Substitutions in a minibinder against Stl

The target is the bacterial protein Stl: MPRPSLSYHEKILRKAIGKNLKRLSEGRRKQKYPQHTNIPTSTLSGYFAERSTINPENTEKLATFFNVSLEKIDPRFSRNMLFLEDSDDEEYSLTVEILDMIEQLNKENKYKAFINTQKLLINQEKTN

The starting binder, our first template, is: SPEETERLIREFEAALERLRGNPHLREAAERHFMRMYERTGGNESRAFEKALRFAEMTLEELQ

Here is the predicted structure of the unmutated complex.
Amino acid sequence: MPRPSLSYHEKILRKAIGKNLKRLSEGRRKQKYPQHTNIPTSTLSGYFAERSTINPENTEKLATFFNVSLEKIDPRFSRNMLFLEDSDDEEYSLTVEILDMIEQLNKENKYKAFINTQKLLINQEKTN
Amino acid sequence: SPEETERLIREFEAALERLRGNPHLREAAERHFMRMYERTGGNESRAFEKALRFAEMTLEELQ
Repeated sequence: MPRPSLSYHEKILRKAIGKNLKRLSEGRRKQKYPQHTNIPTSTLSGYFAERSTINPENTEKLATFFNVSLEKIDPRFSRNMLFLEDSDDEEYSLTVEILDMIEQLNKENKYKAFINTQKLLINQEKTN
Repeated sequence: SPEETERLIREFEAALERLRGNPHLREAAERHFMRMYERTGGNESRAFEKALRFAEMTLEELQ
């Protein structure tokens, strides 16, 4: 019997959670599959397979296991920086995504990003 | 309307497909949809409309 239809936002949310867990498990911190989290194996499998969303309790367990903030597991917890509250929605998202990408860069590429961003500021000032 | 929402979904999916070669940008558009869904109080049509704009602007900058 086919599964009941899911809303599109639910499908995207499950996808984001599953991708986050796969990325965290594959070795940024040499951490293994989170088998010692007191979360049933079948439940964990569901998150990785993008078959289910996660509840707050299990989000906390996984965030503790991986030593990351909750939004690194479940994007619904992202309230982001308060200093960004005055930005419109697009500017807010762009800033958050740029900061996340910069965080992942190595030192050499962080310097490159720093210089390229400065070039954009200069160009913006020229065009007003 | 359900028809307008379905149209917006198809258009958003098409935009995401055009971002297939840029997985970080595709994921950013998906996260923007989720953020807009939350901020509009679960208004799917408006959330998709905002997400589609974000994806389209991203694609325009890639060109």

Every structure and every shift in binding here is a computed prediction, and none has been checked by experiment.

1. The binder's A28, on helix 2, rests against the target's E97. True or false: A28N boosts the predicted affinity? False; it falls steeply, and we keep the template. The variant cannot be placed on the target with confidence, so we have no new contacts to trust. Perhaps asparagine, larger than alanine and less at home in a helix, fits poorly so close to the target.

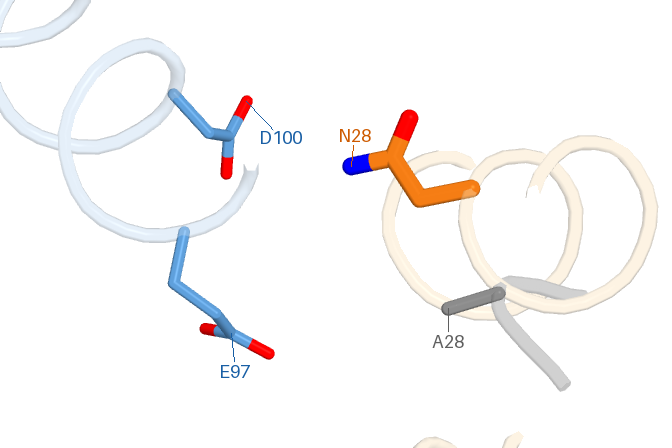
A28N beside the target's E97 and D100, with the old side chain in gray, the new one in orange and target residues in blue. These views use one predicted model apiece and draw its polar contacts as dashes; the text counts only contacts that most of the models share.

2. Now judge Y37K, which replaces a helix 2 tyrosine lying against the target's H9: does predicted binding drop? Yes, it drops sharply, and the template stays. No dependable complex emerges. A flexible, charged lysine is probably a poor stand-in for a flat ring against histidine.

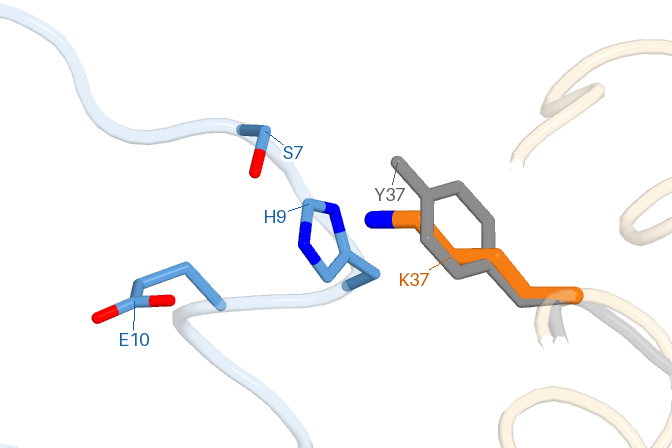
Y37K, laid onto the template's pose, near the target's S7, H9 and E10.

3. The binder's M36, on helix 2, touches the target's D89, while its R53, on helix 3, leans on the target's E90 and forms a salt bridge with it. Does a variant with M36L and R53T hold on more tightly? Seemingly not; its modelled grip loosens greatly, and we keep neither substitution. Its position on the target is uncertain. Threonine cannot supply the salt bridge, which may matter, but we cannot separate that from the effect of the leucine.

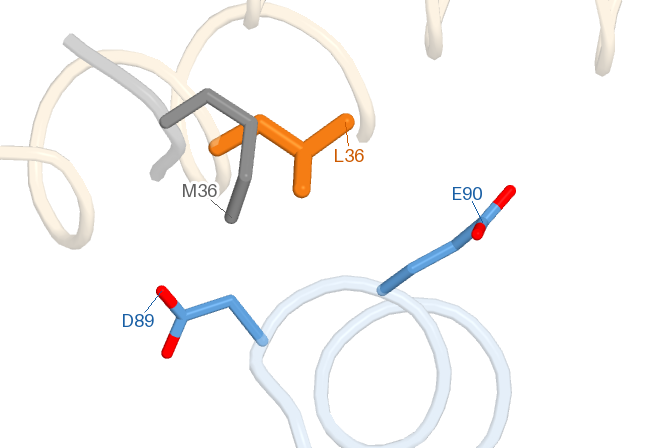
M36L with the target's D89 and E90.

4. Suppose we make only M36K, putting a positive charge where methionine meets the target's acidic D89. Would the binder hold more firmly? No, far less firmly by prediction, so M36 remains. The variant has no reliable placement. An opposite charge nearby does not guarantee a gain: the binder's R39 and K50 already pair with that aspartate, and another lysine may simply crowd like charges together.

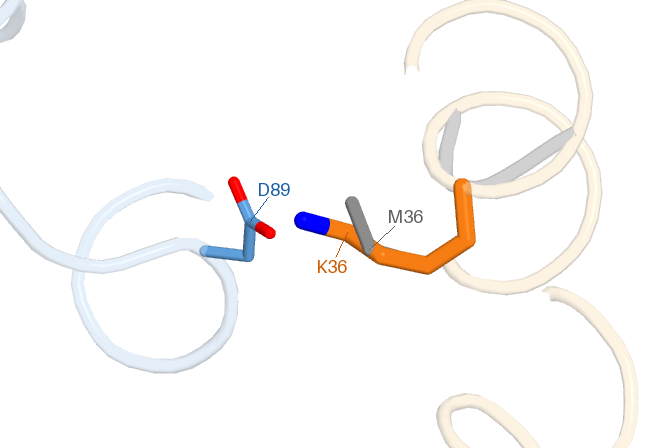
M36K, superimposed on the template's pose, beside the target's D89.

5. Take E13H, F33L and R53A together. In the template, E13 on helix 1 touches the target's Y8, F33 on helix 2 meets the target's H9 and I12, and R53 pairs with the target's E90. Should we call this a gain-of-binding variant? No, it is predicted to lose a great deal, and we set it aside. The computed complex is too doubtful to read. Losing an aromatic ring or a salt bridge could each be costly, but no single substitution can take the blame.

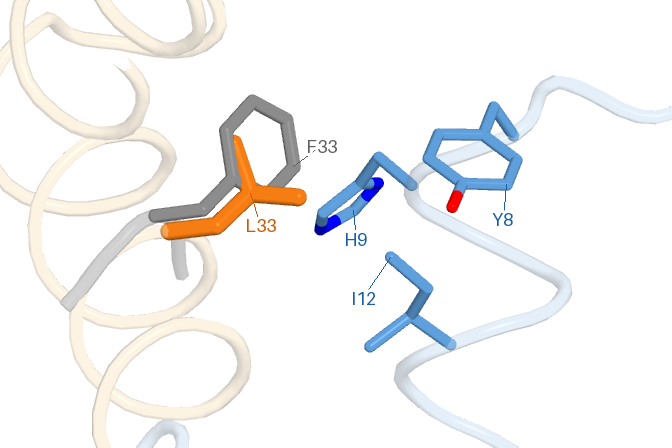
F33L among the target's Y8, H9 and I12.

6. Return to the binder's A28, next to the target's E97. True or false: A28L raises the expected affinity? False; it goes down, and alanine stays. Again the binder finds no convincing seat. Leucine suits a helix well, so helix preference cannot explain both substitutions here. With a polar and a nonpolar replacement both losing, the simplest inference is that space is tight.

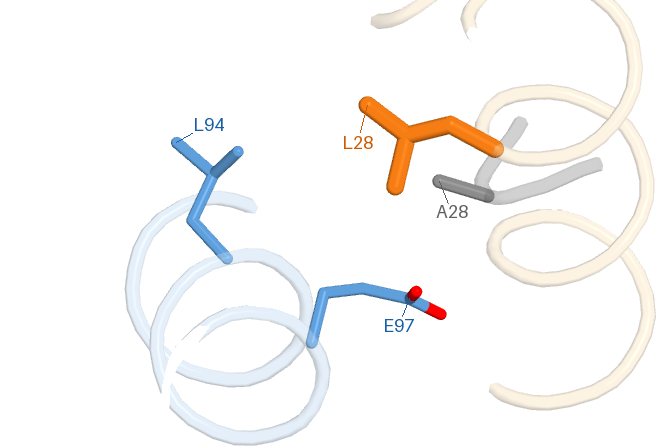
A28L near the target's L94 and E97.

7. Consider Y37F, which takes the hydroxyl off the ring that meets the target's H9: does predicted binding fall? No, it holds about steady, and the template keeps Y37. Phenylalanine still lies against that histidine. Set beside the lysine result, this suggests that the ring does the useful work and the hydroxyl adds little.

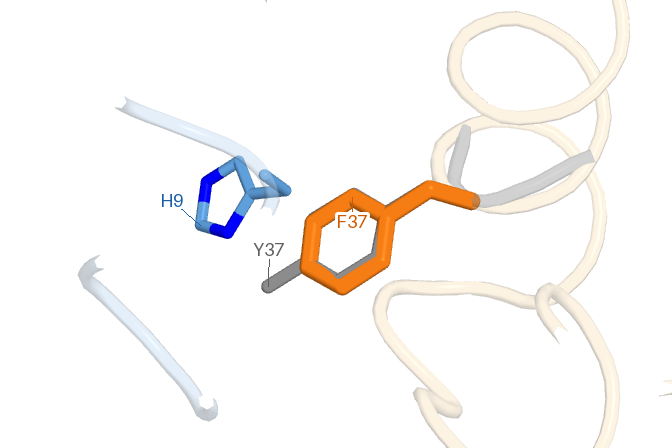
Y37F next to the target's H9.

8. On helix 2, the binder's R31 forms a salt bridge with the target's E97, and its R39 pairs with the target's D89 while touching Y92. With R31S and R39A, does the binder cling more tightly? Apparently not; the computed grip loosens, and both arginines stay. We get no trustworthy view of the new interface. Short, neutral side chains presumably give up attraction to this acidic stretch of the target, though each one's share is unknown.

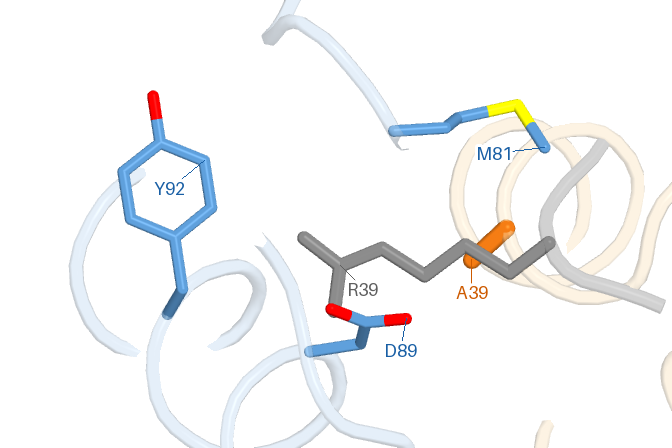
R39A with the target's M81, D89 and Y92.

9. What if the sole change is R39L, which puts a nonpolar side chain where arginine meets the target's D89 and Y92: is the hold firmer? No, it is predicted to be much weaker, and the template is unchanged. The binder's placement is unreliable, but this time position 39 is tested alone. Nonpolar bulk seems unable to replace arginine's charge and reach.

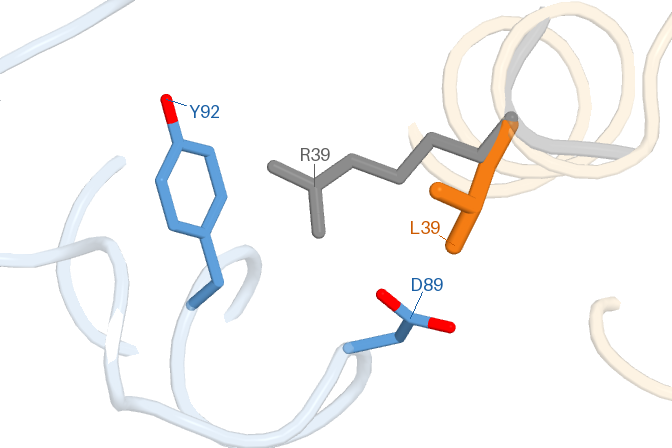
R39L, overlaid on the template's pose, by the target's D89 and Y92.

10. Next come I9R, E27D and E38L. The binder's I9, on helix 1, rests on the target's Y8; on helix 2, its E27 forms salt bridges with the target's K19 and R23, and its E38 only grazes the target's R76. Does this count as a gain of binding? Yes, the prediction is a gain, and this variant becomes the template. The binder's R9 still meets Y8, its D27 keeps the bridge to K19 but not R23, and its L38 settles against R76. Elsewhere, the binder's R35 gains a bridge to the target's E97, while its F33 and M34 lose touch with the target's I12 and P75, respectively. Leucine may suit the nonpolar stem of the target's arginine, but the credit belongs to the substitutions as a group.

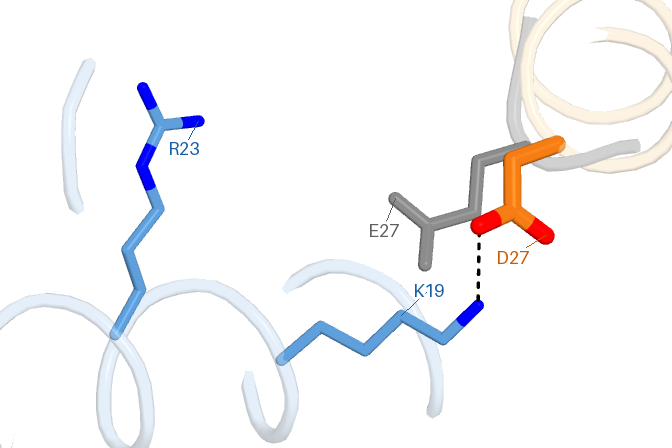
E27D with the target's K19 and R23.

11. The binder's D27 now pairs with the target's K19, and its E44, on helix 3, lightly touches the target's S7, Y8 and H9. True or false: D27L with E44I lifts the computed affinity? False; it plunges, and neither is carried forward. No clear binding arrangement is found. Taking the acid away from the target's lysine is a plausible cause, though the isoleucine may contribute too.

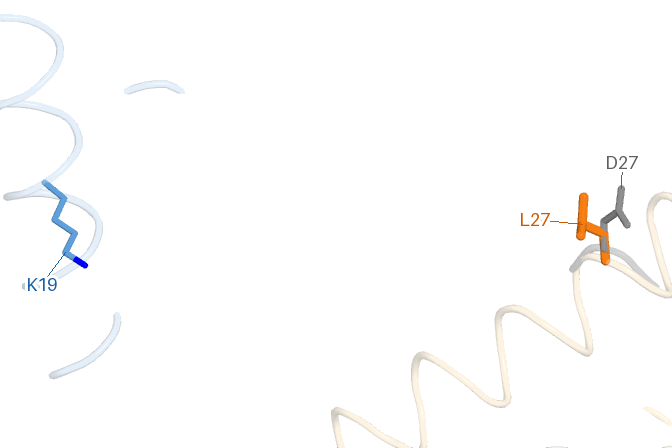
D27L beside the target's K19.

12. Weigh up R9Q, which replaces the arginine lying on the target's Y8: does predicted binding drop? No, it climbs, and Q9 enters the template. Glutamine only brushes the tyrosine, so the contacts do not explain the gain. Possibly a neutral, flexible side chain is easier to accommodate here than a charged one.

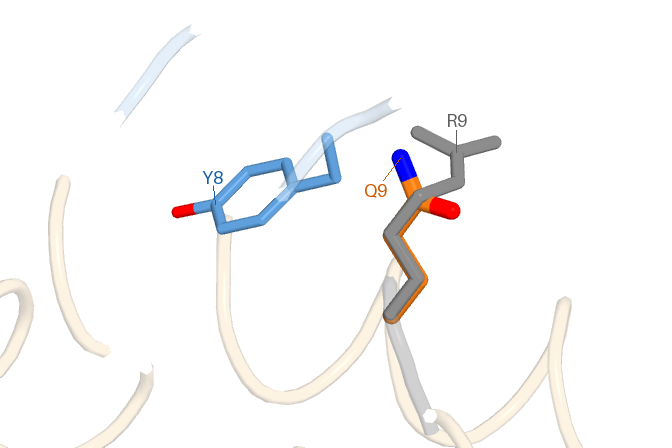
R9Q near the target's Y8.

13. Stay with the binder's Q9 and its faint contact with the target's Y8. Does the Q9M variant hold on more tightly? Seemingly not; its modelled grip stays similar, and we keep glutamine. Methionine does sit against the tyrosine, which suggests that closer packing from this position is worth little in itself.

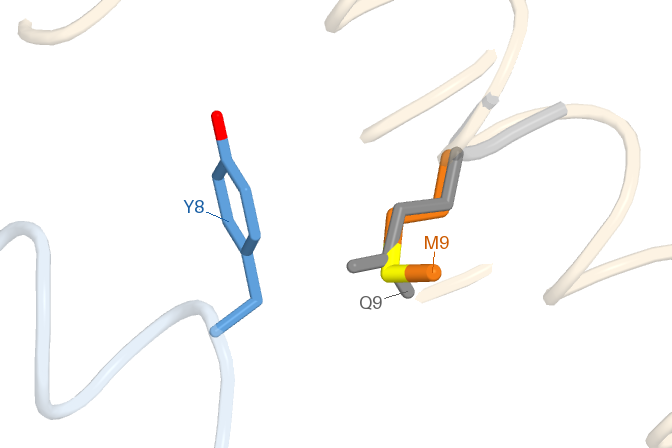
Q9M near the target's Y8.

14. The template's F33 lies against the target's Y8 and H9. Its R35, also on helix 2, touches the target's Y92, hydrogen-bonds to S93 and forms a salt bridge with E97. Given F33A and R35E, would the binder hold more firmly? No, its expected hold is far weaker, and the template stands. The variant's position is in doubt. Alanine removes the ring, and glutamate turns a negative charge toward an acidic surface; either or both could account for the loss.

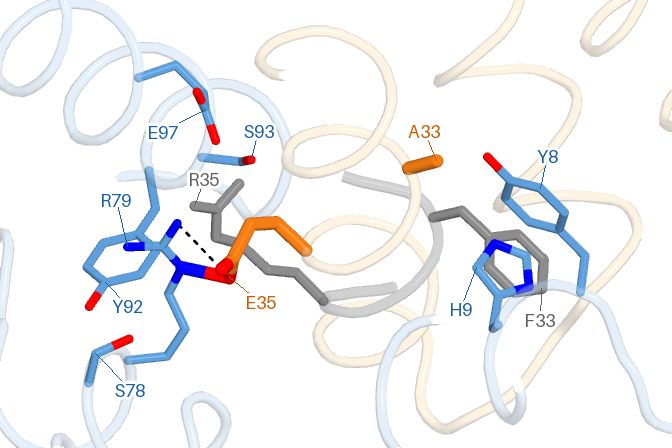
R35E and F33A, with target residues including Y8, H9, Y92, S93 and E97.

15. In the middle of helix 2, the binder's M34 nestles against the target's I12 and L13. Should M34L be considered a gain-of-binding variant? Yes, it gains predicted binding and becomes the template. Leucine meets the target's L13 and P75 but not I12, and the binder's E44 loses a hydrogen bond to the target's H9. Since the substitution comes alone, we can credit it. The more compact, less flexible leucine probably fits this hydrophobic patch better.

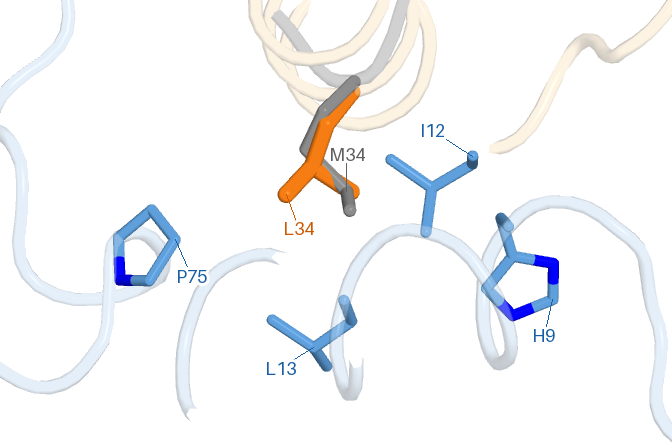
M34L among the target's H9, I12, L13 and P75.

16. Neither E49 nor T58, both on the binder's helix 3, makes lasting contact with the target. True or false: E49A with T58I improves the predicted affinity? False; it goes down, and we discard the pair. The new side chains make no lasting contact either, so the interface offers no explanation. An effect on the binder's own fold or charge balance is possible.

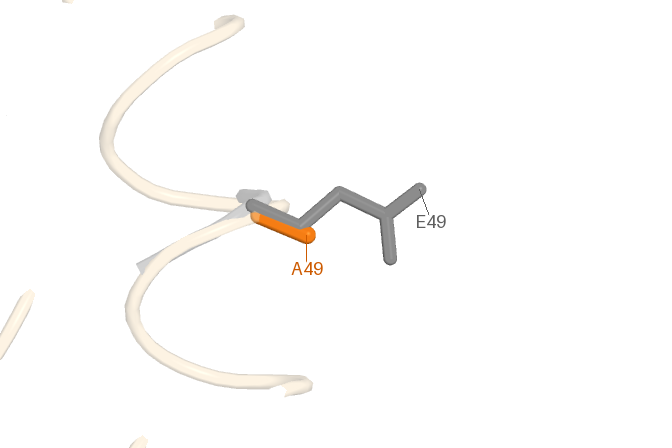
E49A, with no target residue near enough to be drawn.

17. Judge Q9I, which restores the starting residue where glutamine skims the target's Y8: does computed binding drop? Yes, and by a lot, so Q9 stays. Isoleucine presses on that tyrosine, and the binder's E13 gains a hydrogen bond to it, but the binder's F12 and F33 lose their contact with it. Meanwhile the binder's F33 and L34 pick up the target's I12, and its F54 leaves the target's E90. Methionine touches the same tyrosine without penalty, so shape is the likelier trouble: isoleucine branches close to the backbone and may push the neighboring contacts out of place.

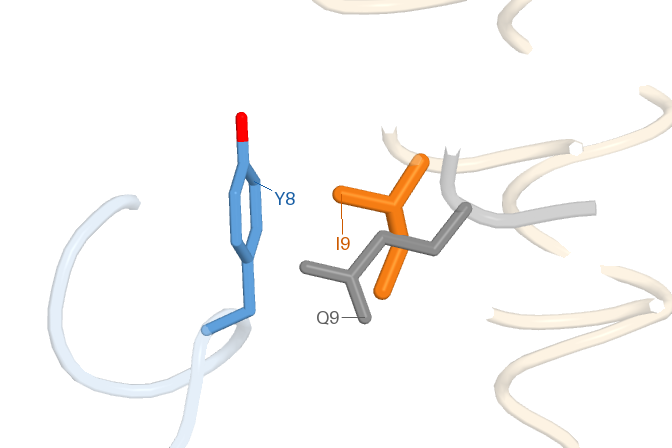
Q9I near the target's Y8.

18. The binder's L16, on helix 1, scarcely reaches the target's Y8, and its M57, on helix 3, has no consistent target contact. Does a variant with L16A and M57R grip more tightly? Seemingly yes; predicted binding improves, and both join the template. Neither new residue steadily touches the target. Yet the binder's L34 gains contact with the target's I12, and its L38 and R39 reach the target's M81, while its E30 and R39 lie less snugly against the target's K15 and D89, respectively. The effect looks indirect, perhaps a resettling of helix 2, and we cannot assign it to either substitution.

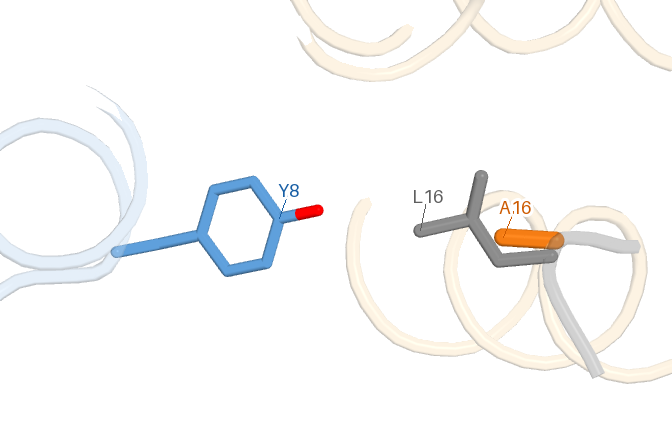
L16A with the target's Y8.

19. On helix 2, the binder's H32 touches and hydrogen-bonds to the target's S93, and its L34 sits among the target's I12, L13 and P75. With H32M and L34Q, would the hold be firmer? No, it is predicted to be far less firm, and we keep the template. Methionine touches the serine without the hydrogen bond, and glutamine keeps only the target's L13. The binder's E30 and R35 gain packing with the target's K15 and S93, respectively, but the binder loses its salt bridge from D27 to the target's K15, its contact from L38 to M81 and its hydrogen bond from R39 to the backbone of L84. A polar amide in a hydrophobic patch and a lost partner for the serine are both plausible costs, which this trial cannot separate.

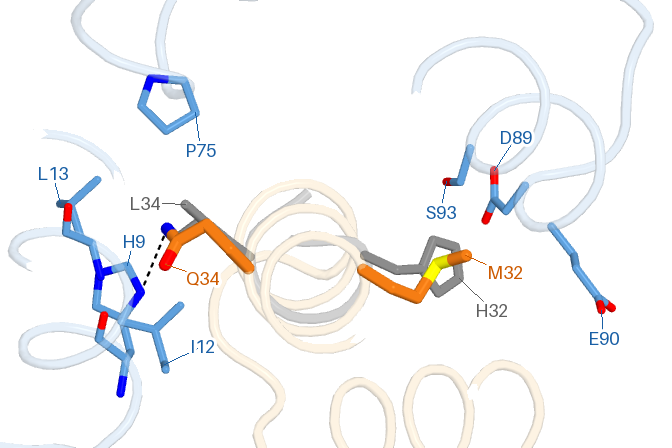
L34Q and H32M, with target residues including I12, L13, P75 and S93.

The best design overall is the template from trial 18, carrying I9Q, L16A, E27D, M34L, E38L and M57R. It is predicted to bind far better than the starting binder, and its interface is modelled with confidence. Its sequence is: SPEETERLQREFEAAAERLRGNPHLRDAAERHFLRMYLRTGGNESRAFEKALRFAERTLEELQ

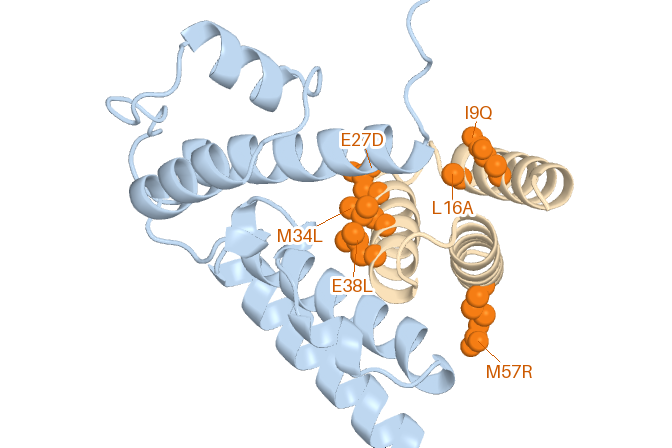
The whole final complex, with the target in pale blue, the binder in pale orange and the side chains that differ from the start as orange spheres.

So what does Stl want from a binder? The predictions favor an interface carried by helix 2, with nonpolar side chains at its center. Leucine at binder position 34 suits the target's I12, L13 and P75, and either tyrosine or phenylalanine at 37 suits the target's H9. The best design also sets F33 against the target's Y8 and H9, L38 against the target's R76 and M81, and H32 against the target's S93, though none of these is tested alone.

Around that center, the predictions favor complementary charges. The binder's R31 and R35 face the target's E97; its R39, R46, K50 and R53 cover the target's D86, D89 and E90; and its acidic D27 and E30 answer the target's K15 and K19. Among these, the evidence is most direct for R39. Binder position 28 does best with a small alanine, and 36 with methionine. Position 9, at the edge of the binder's cluster of F12, E13 and F48 around the target's Y8, favors a neutral, flexible residue such as glutamine or methionine.

The predictions argue against larger side chains at binder position 28, lysine at 36 or 37, leucine at 39 and isoleucine at 9. Less directly, they also argue against stripping out the salt bridges or putting a polar residue at 34. Even positions with little or no target contact deserve care, since substitutions there move predicted binding in both directions.